Designing a nanobody against a PRC-barrel domain-containing protein

The target is a PRC-barrel domain-containing protein from Ilumatobacter.

Target sequence: MSEHLPHSTSYRGHDVVDPTHRLIGTISDVVFDDHGDPQWAVVDLGLLRSSHYLPVASGYMTESGEFVVPFDKKVVKSAPKVERNHVVDATVSRELERHYELT

Starting nanobody, numbered sequentially along the chain: QVKLEESGGGSVQAGGSLRLSCAASGHTSNILPMGWFRQVPGKEREGVARIFINFNIAWYADSVRDRFTISQDNAKNTVYLQMNSLKLEDTAIYYCTLVRILDFRTGEAEEVWGQGTQVTVSS

Computed backbone of the complex, before any changes:
Amino acid sequence: MSEHLPHSTSYRGHDVVDPTHRLIGTISDVVFDDHGDPQWAVVDLGLLRSSHYLPVASGYMTESGEFVVPFDKKVVKSAPKVERNHVVDATVSRELERHYELT
Amino acid sequence: QVKLEESGGGSVQAGGSLRLSCAASGHTSNILPMGWFRQVPGKEREGVARIFINFNIAWYADSVRDRFTISQDNAKNTVYLQMNSLKLEDTAIYYCTLVRILDFRTGEAEEVWGQGTQVTVSS
Repeated sequence: MSEHLPHSTSYRGHDVVDPTHRLIGTISDVVFDDHGDPQWAVVDLGLLRSSHYLPVASGYMTESGEFVVPFDKKVVKSAPKVERNHVVDATVSRELERHYELT
Repeated sequence: QVKLEESGGGSVQAGGSLRLSCAASGHTSNILPMGWFRQVPGKEREGVARIFINFNIAWYADSVRDRFTISQDNAKNTVYLQMNSLKLEDTAIYYCTLVRILDFRTGEAEEVWGQGTQVTVSS
């Protein structure tokens, strides 16, 4: 069965894994840039009860629905935490880019 | 479309070395990882090594860790797999693969496979 997924639901609910397929967390939301493209995923770290931002552009989705990223759980856990609203302003964006070495 | 040019396979005695290379050309935008899977006929293919190009982070299967090294060449979309201390169990068809992101809005990606390169390790 072929699936055509909407933009915001393409990532939600999918597990995030490192390249050895160890679980990092689960995507609960997506933050979009000014052009309406996905930029950051909000990843819930399960038993740690914290959520952190993850760059969407750094990963890919497998056929089995796992989102593979080149980061281990420790890197994601140390990223800026998600606050009340899933807002990524310019300051948070620069912190995230620095943390994940995107620039 | 994207085209993969593979080279470097062949036969070697156990304990020897081989170096595989794979160059991507054509529609090479948005490549995220490149690397190798291998397959023994009649068995499922398995990942061997991958490199996430823009992050220069390498991953290795446990069975090849410390014996194989993956590397990339100065944004030529070319990766190399140095295979040292080869064992009989490394005998397989080695497929260069890459993942290209087709649509960041949906997460859609394309996995591209080369034609495969035989590696044969003999005692």

All structures and binding outcomes here are predictions drawn from computer models of the interface, not measurements.

Does G107D favour binding or disfavour it? The starting nanobody has no reliable placement on the target, so its Gly107, in the CDR3 loop, has no known partners. The mutation is predicted to disfavour binding, and the starting design remains the running best. Aspartate adds charge and restricts the backbone, but this variant is also poorly placed, so contacts cannot explain the loss.

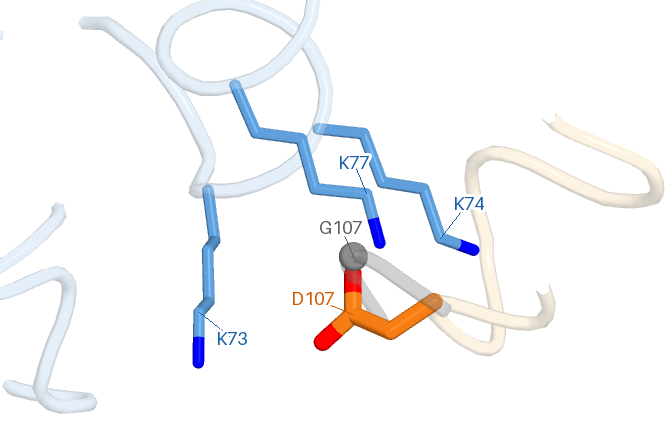
G107D with the old binder laid onto the new pose, showing the old residue in gray, the new side chain in orange and target Lys73, Lys74 and Lys77 in blue. Dashes in these pictures mark polar contacts in a single prediction; the text follows the consensus of the predictions, so the two can differ.

True or false: the F52P variant binds less tightly than the running best? The binder's Phe52, in CDR2, has no dependable contacts in the starting design. True, it is predicted to bind less tightly. Its position stays uncertain, though trading an aromatic ring for a backbone-constraining proline could plausibly distort the loop.

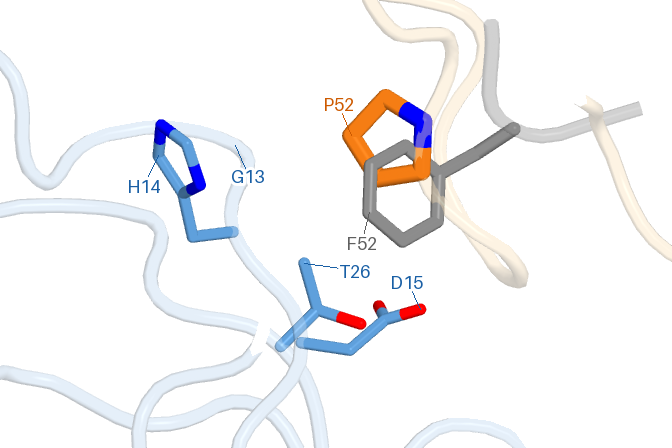
F52P with the old binder laid onto the new pose, alongside target Gly13, His14, Asp15 and Thr26.

What does I101F/R105L do to the interaction? Both binder residues lie in CDR3, with no established partners. The pair loosens the modelled interaction and is dropped. Adding a ring and removing a positive charge makes the loop more hydrophobic without settling it on the target, and neither mutation can be blamed alone.

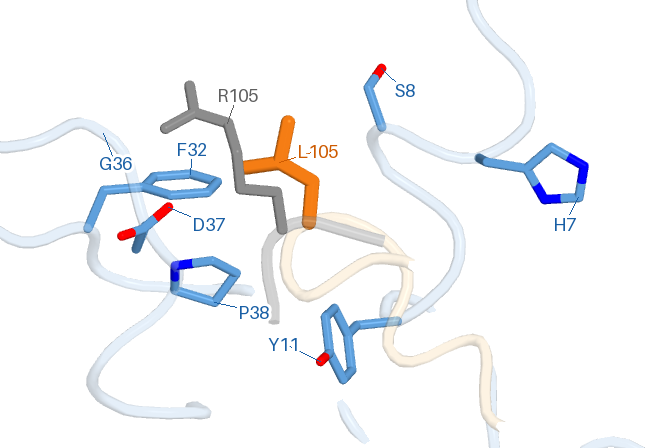
R105L with target residues including His7, Tyr11, Asp37 and Pro38.

Is the F52E variant expected to keep, gain or lose binding? It puts an acid in place of the CDR2 ring, whose partners are undefined. It is expected to lose binding. No trustworthy arrangement emerges, but two such different replacements faring worse suggests that phenylalanine offers something useful.

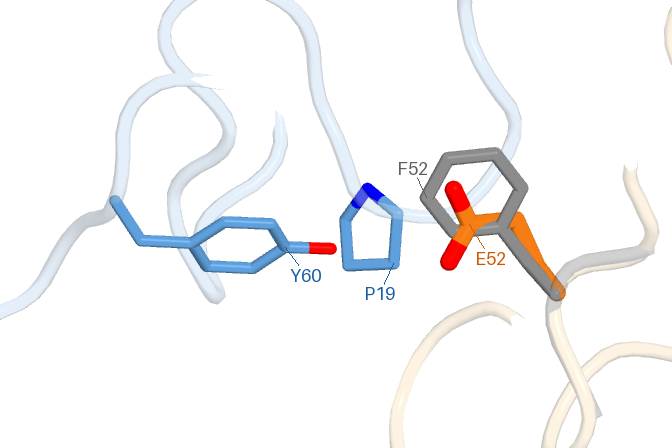
F52E with the old binder laid onto the new pose, alongside target Pro19 and Tyr60.

If only variants that improve binding are worth keeping, does F52L qualify? The same binder phenylalanine, still without assignable contacts, becomes another hydrophobic residue. It doesn't; predicted binding goes down. The complex remains uncertain, so it is only an inference that this position needs more than hydrophobicity.

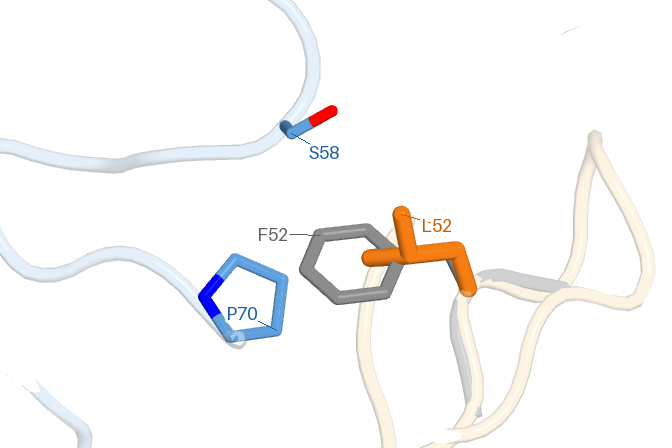
F52L with the old binder laid onto the new pose, alongside target Ser58 and Pro70.

Does V99S compromise binding? The binder's Val99 sits at the base of CDR3, and what it touches is unclear. Yes, predicted binding is compromised. There are no reliable new contacts to inspect, although a small polar serine might support the loop less well than valine.

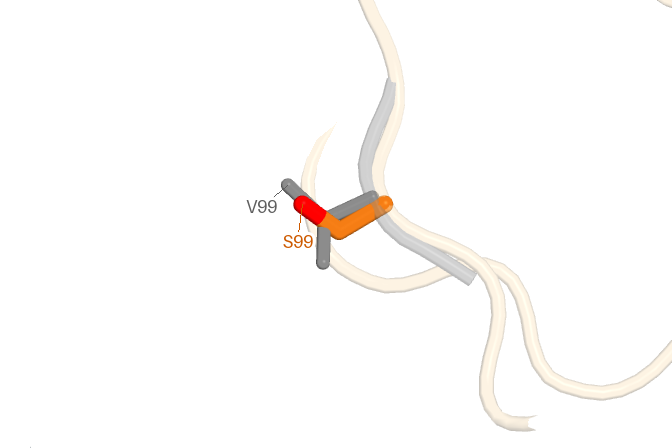
V99S with the old binder laid onto the new pose and no target residue close enough to draw.

Does L32M favour binding or disfavour it? The binder's Leu32 lies in CDR1, with no settled partners. In the model, it disfavours it. Methionine is similarly hydrophobic but unbranched and more flexible; with the binder's location still in doubt, the cause of the loss is unknown.

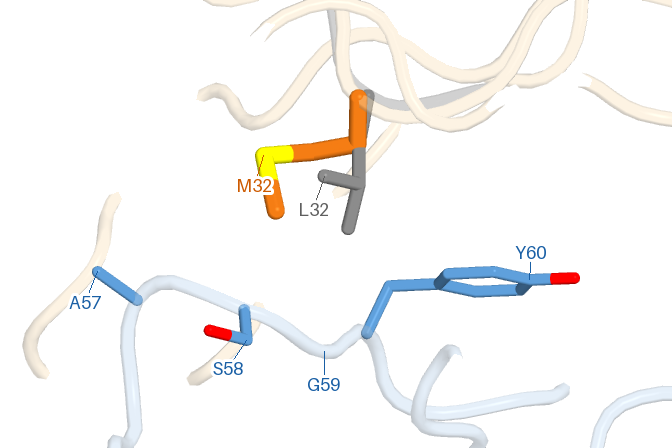
L32M with target Ala57, Ser58, Gly59 and Tyr60.

True or false: the V99L variant binds less tightly than the running best? This enlarges the CDR3 valine, whose contacts are unresolved. True, computed binding is weaker, and again no convincing complex forms. Since serine and leucine both fall short, valine's compact, branched shape may suit the position.

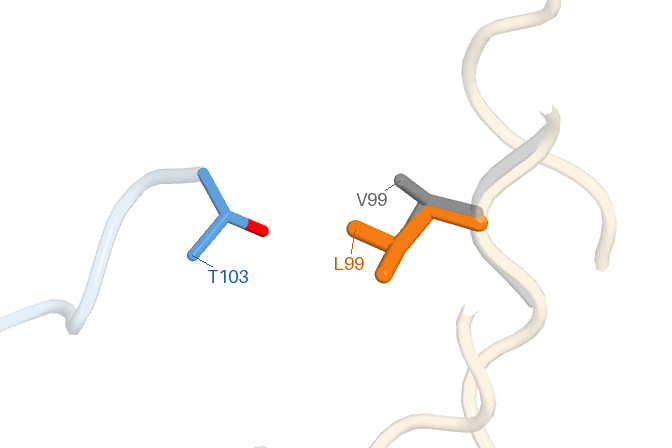
V99L with the old binder laid onto the new pose, alongside target Thr103.

What does N54R do to the interaction? The binder's Asn54 is in CDR2, with no identifiable partners. It tightens the predicted interaction greatly, and this variant becomes the running best. The nanobody now takes a well-defined position, yet Arg54 only grazes target Ala57 and Leu102. Such light contact does not explain the gain. A positive charge may suit this acidic target, or the mutation may alter the loop's shape.

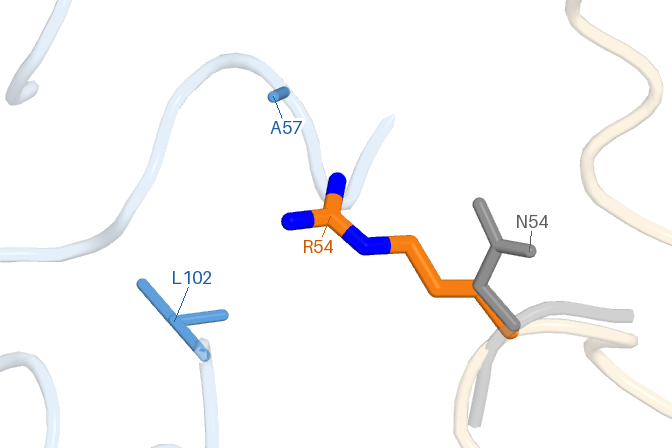
N54R with target Ala57 and Leu102.

With N54R carried forward, is G107L expected to keep, gain or lose binding? The backbone of the binder's Gly107 now makes a hydrogen bond to target Tyr11. The variant is expected to lose a great deal of binding and is discarded. The defined arrangement disappears, perhaps because a branched, wholly nonpolar side chain fits poorly at this point in CDR3.

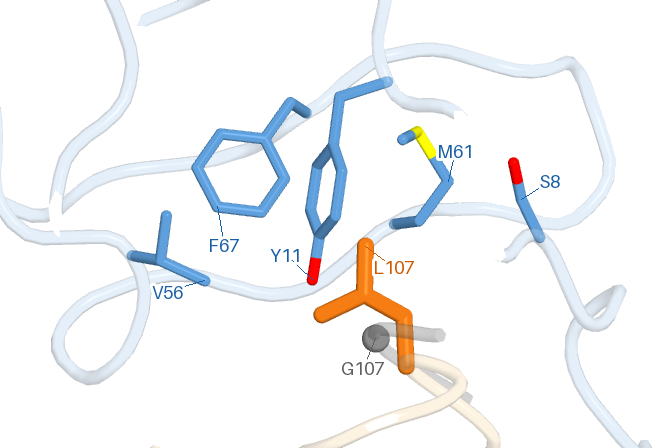
G107L with target Ser8, Tyr11, Val56, Met61 and Phe67.

Does F52H qualify as an improvement? In the running best, the binder's Phe52 rests against target Pro19, Tyr60, Val69 and Pro70. It doesn't; predicted binding falls steeply. The binder can no longer be placed with confidence. Histidine keeps a ring, but a smaller and more polar one, probably a poor match for this largely hydrophobic patch.

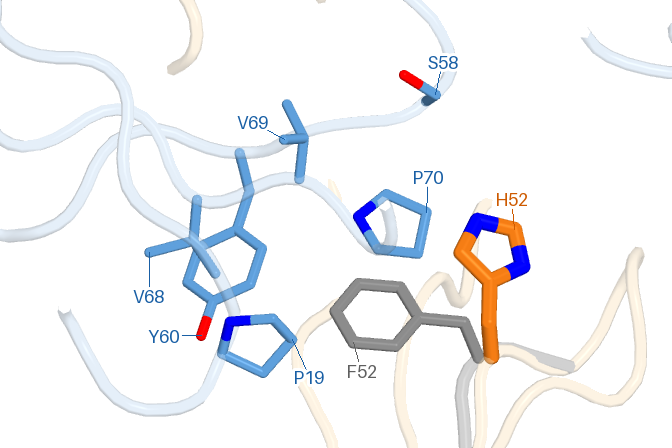
F52H laid onto the earlier design's pose, with target residues including Pro19, Tyr60, Val69 and Pro70.

Does F55L compromise binding? The binder's Phe55, in CDR2, lies against target Ser58, Pro70, Phe71 and Leu102. It doesn't; it strengthens predicted binding and joins N54R in the running best. Leu55 keeps only Phe71 and Leu102 as partners. Elsewhere, binder Phe104 loses its packing with target Ala57, as does binder Arg105 with target Asp37. The lost contacts do not account for an improvement, but leucine may fit the hydrophobic pair with less crowding.

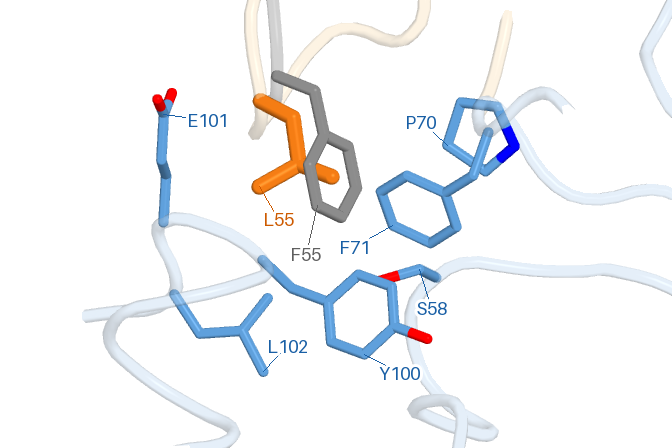
F55L with target residues including Ser58, Pro70, Phe71 and Leu102.

Does E108L/E111A favour binding or disfavour it? In the binder's CDR3, Glu108 just brushes target His7, and Glu111 does the same to target Ser2. Neither, it seems: predicted binding is about the same, and the pair is not kept. Neither new residue holds a steady contact, which suggests that these side chains are peripheral, although opposing effects could have cancelled.

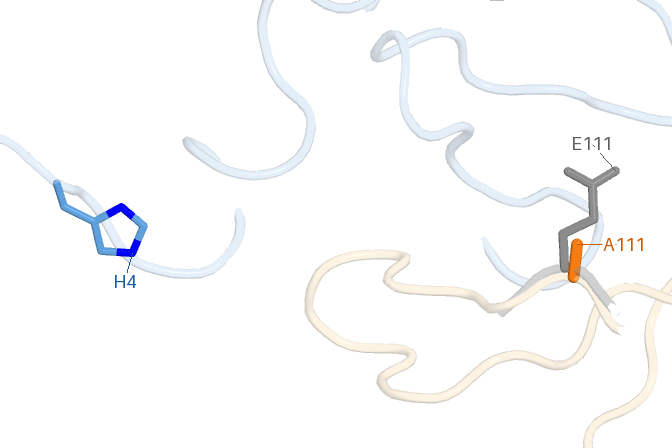
E111A with target His4.

True or false: F52L, now made alongside N54R and F55L, weakens binding relative to the running best? Here the binder's Phe52 sits against target Pro19, Tyr60 and Pro70. True, the variant is predicted to bind far less tightly, and it loses its defined position on the target. Leucine is hydrophobic without a ring, while histidine has a ring but is polar. Together with the proline and glutamate results, this suggests a need for a broad, nonpolar aromatic face.

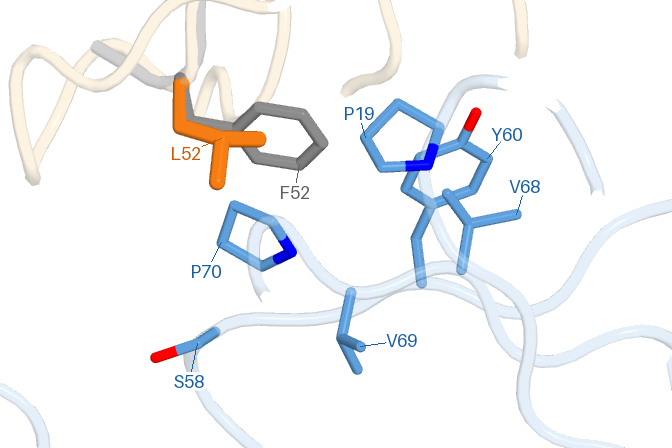
F52L laid onto the earlier design's pose, with target residues including Pro19, Tyr60, Val69 and Pro70.

What does P33V/G107R do to the interaction? The binder's Pro33, in CDR1, touches target Tyr60, while its Gly107 makes the backbone hydrogen bond to target Tyr11. The pair tightens the modelled interaction, and both mutations enter the running best.

Val33 keeps the contact with Tyr60. Arg107 lies along target Tyr11, Val56, Ala57, Tyr60 and Phe67, forms hydrogen bonds to the backbone of Val56, Ala57 and Gly59, and pairs its own backbone with that of Met61. The backbone of binder Arg105 now bonds to Tyr11, and binder Phe52 trades Tyr60 for Val69. Arginine has a long stem for packing and a tip that can donate hydrogen bonds to backbone carbonyls, a combination that aspartate and leucine lack. That could explain the gain, but neither mutation is tested alone, so the credit belongs to the pair.

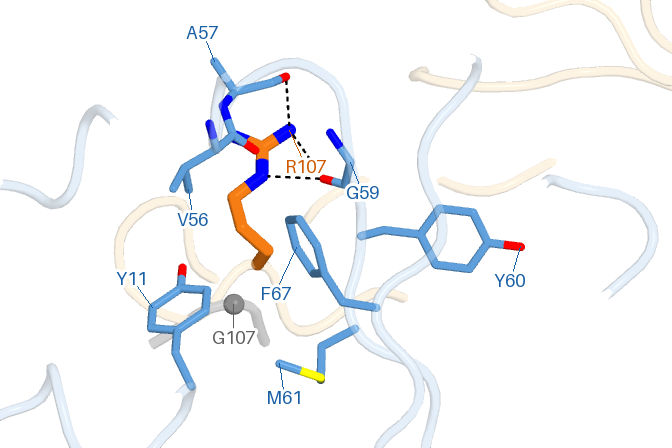
G107R with target Tyr11, Val56, Ala57, Gly59, Tyr60, Met61 and Phe67.

Is R105S/T106G expected to keep, gain or lose binding? In CDR3, the binder's Arg105 presses against target His7, Asp37 and Pro38 and forms a salt bridge with Asp37, while its Thr106 lightly touches target Ser10, Tyr11 and Met61. The variant is expected to lose binding by a wide margin, so the running best stands.

Ser105 retains only the backbone hydrogen bond to Tyr11, and Gly106 skims Tyr11 and Met61. Binder Ala109 gains a backbone hydrogen bond with Met61, but binder Leu32 loses target Ser58 and Gly59, and binder Phe52 loses target Val69. Removing the salt bridge and its surrounding packing is a likely cost, and glycine may also slacken the loop; the two effects cannot be separated.

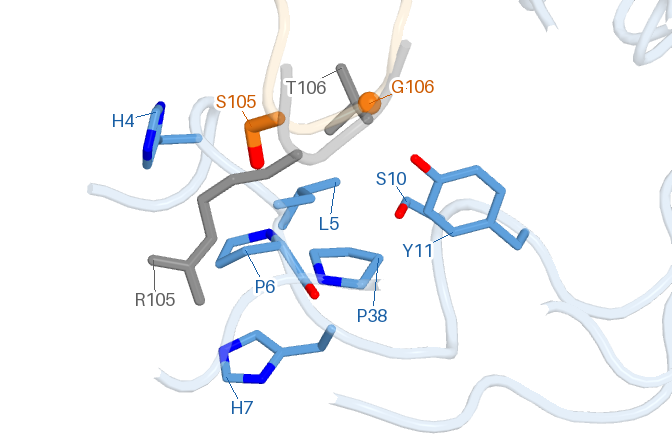
R105S/T106G with target residues including His7, Ser10, Tyr11 and Pro38.

The best design overall carries P33V/N54R/F55L/G107R. It has a confidently modelled interface and is predicted to bind far better than the starting nanobody.

Final sequence: QVKLEESGGGSVQAGGSLRLSCAASGHTSNILVMGWFRQVPGKEREGVARIFIRLNIAWYADSVRDRFTISQDNAKNTVYLQMNSLKLEDTAIYYCTLVRILDFRTREAEEVWGQGTQVTVSS

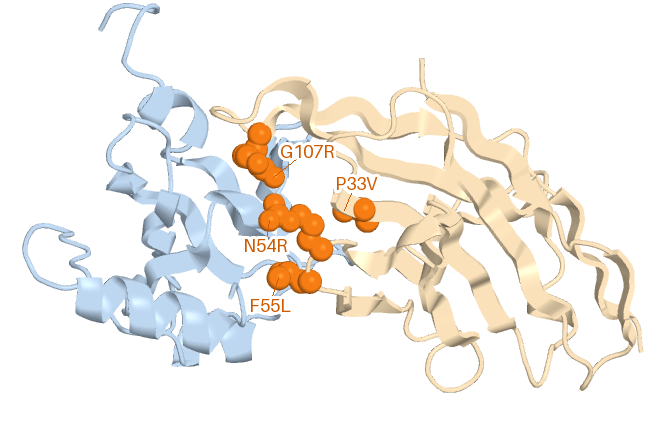
The whole final complex, with the target in pale blue, the binder in pale orange and the side chains that differ from the start as orange spheres.

The predictions favour a binder that surrounds target Tyr60 with aliphatic side chains, here Leu32, Val33, Val99, Ile101 and Ala109, and offers it a hydrogen bond from Arg50. On the neighbouring hydrophobic surface, they favour phenylalanine at binder position 52 against target Pro19, Val69 and Pro70, and leucine over phenylalanine at 55 against target Phe71 and Leu102. Binder Ile57 and Trp59 add packing around target Pro70, though neither is tested by mutation.

The favoured design also has arginine at binder positions 54, 105 and 107. Arg54 brings a large predicted gain despite scant contact, Arg105 pairs with target Asp37, and Arg107, introduced together with Val33, reaches the target backbone at Val56, Ala57 and Gly59. The predictions argue against replacing the binder's Phe52, putting aspartate or leucine at 107, or trimming Arg105 and Thr106 together. L32M, V99S, V99L and I101F/R105L are also disfavoured, though only on the evidence of the poorly placed starting design, while binder positions 108 and 111 appear to tolerate change.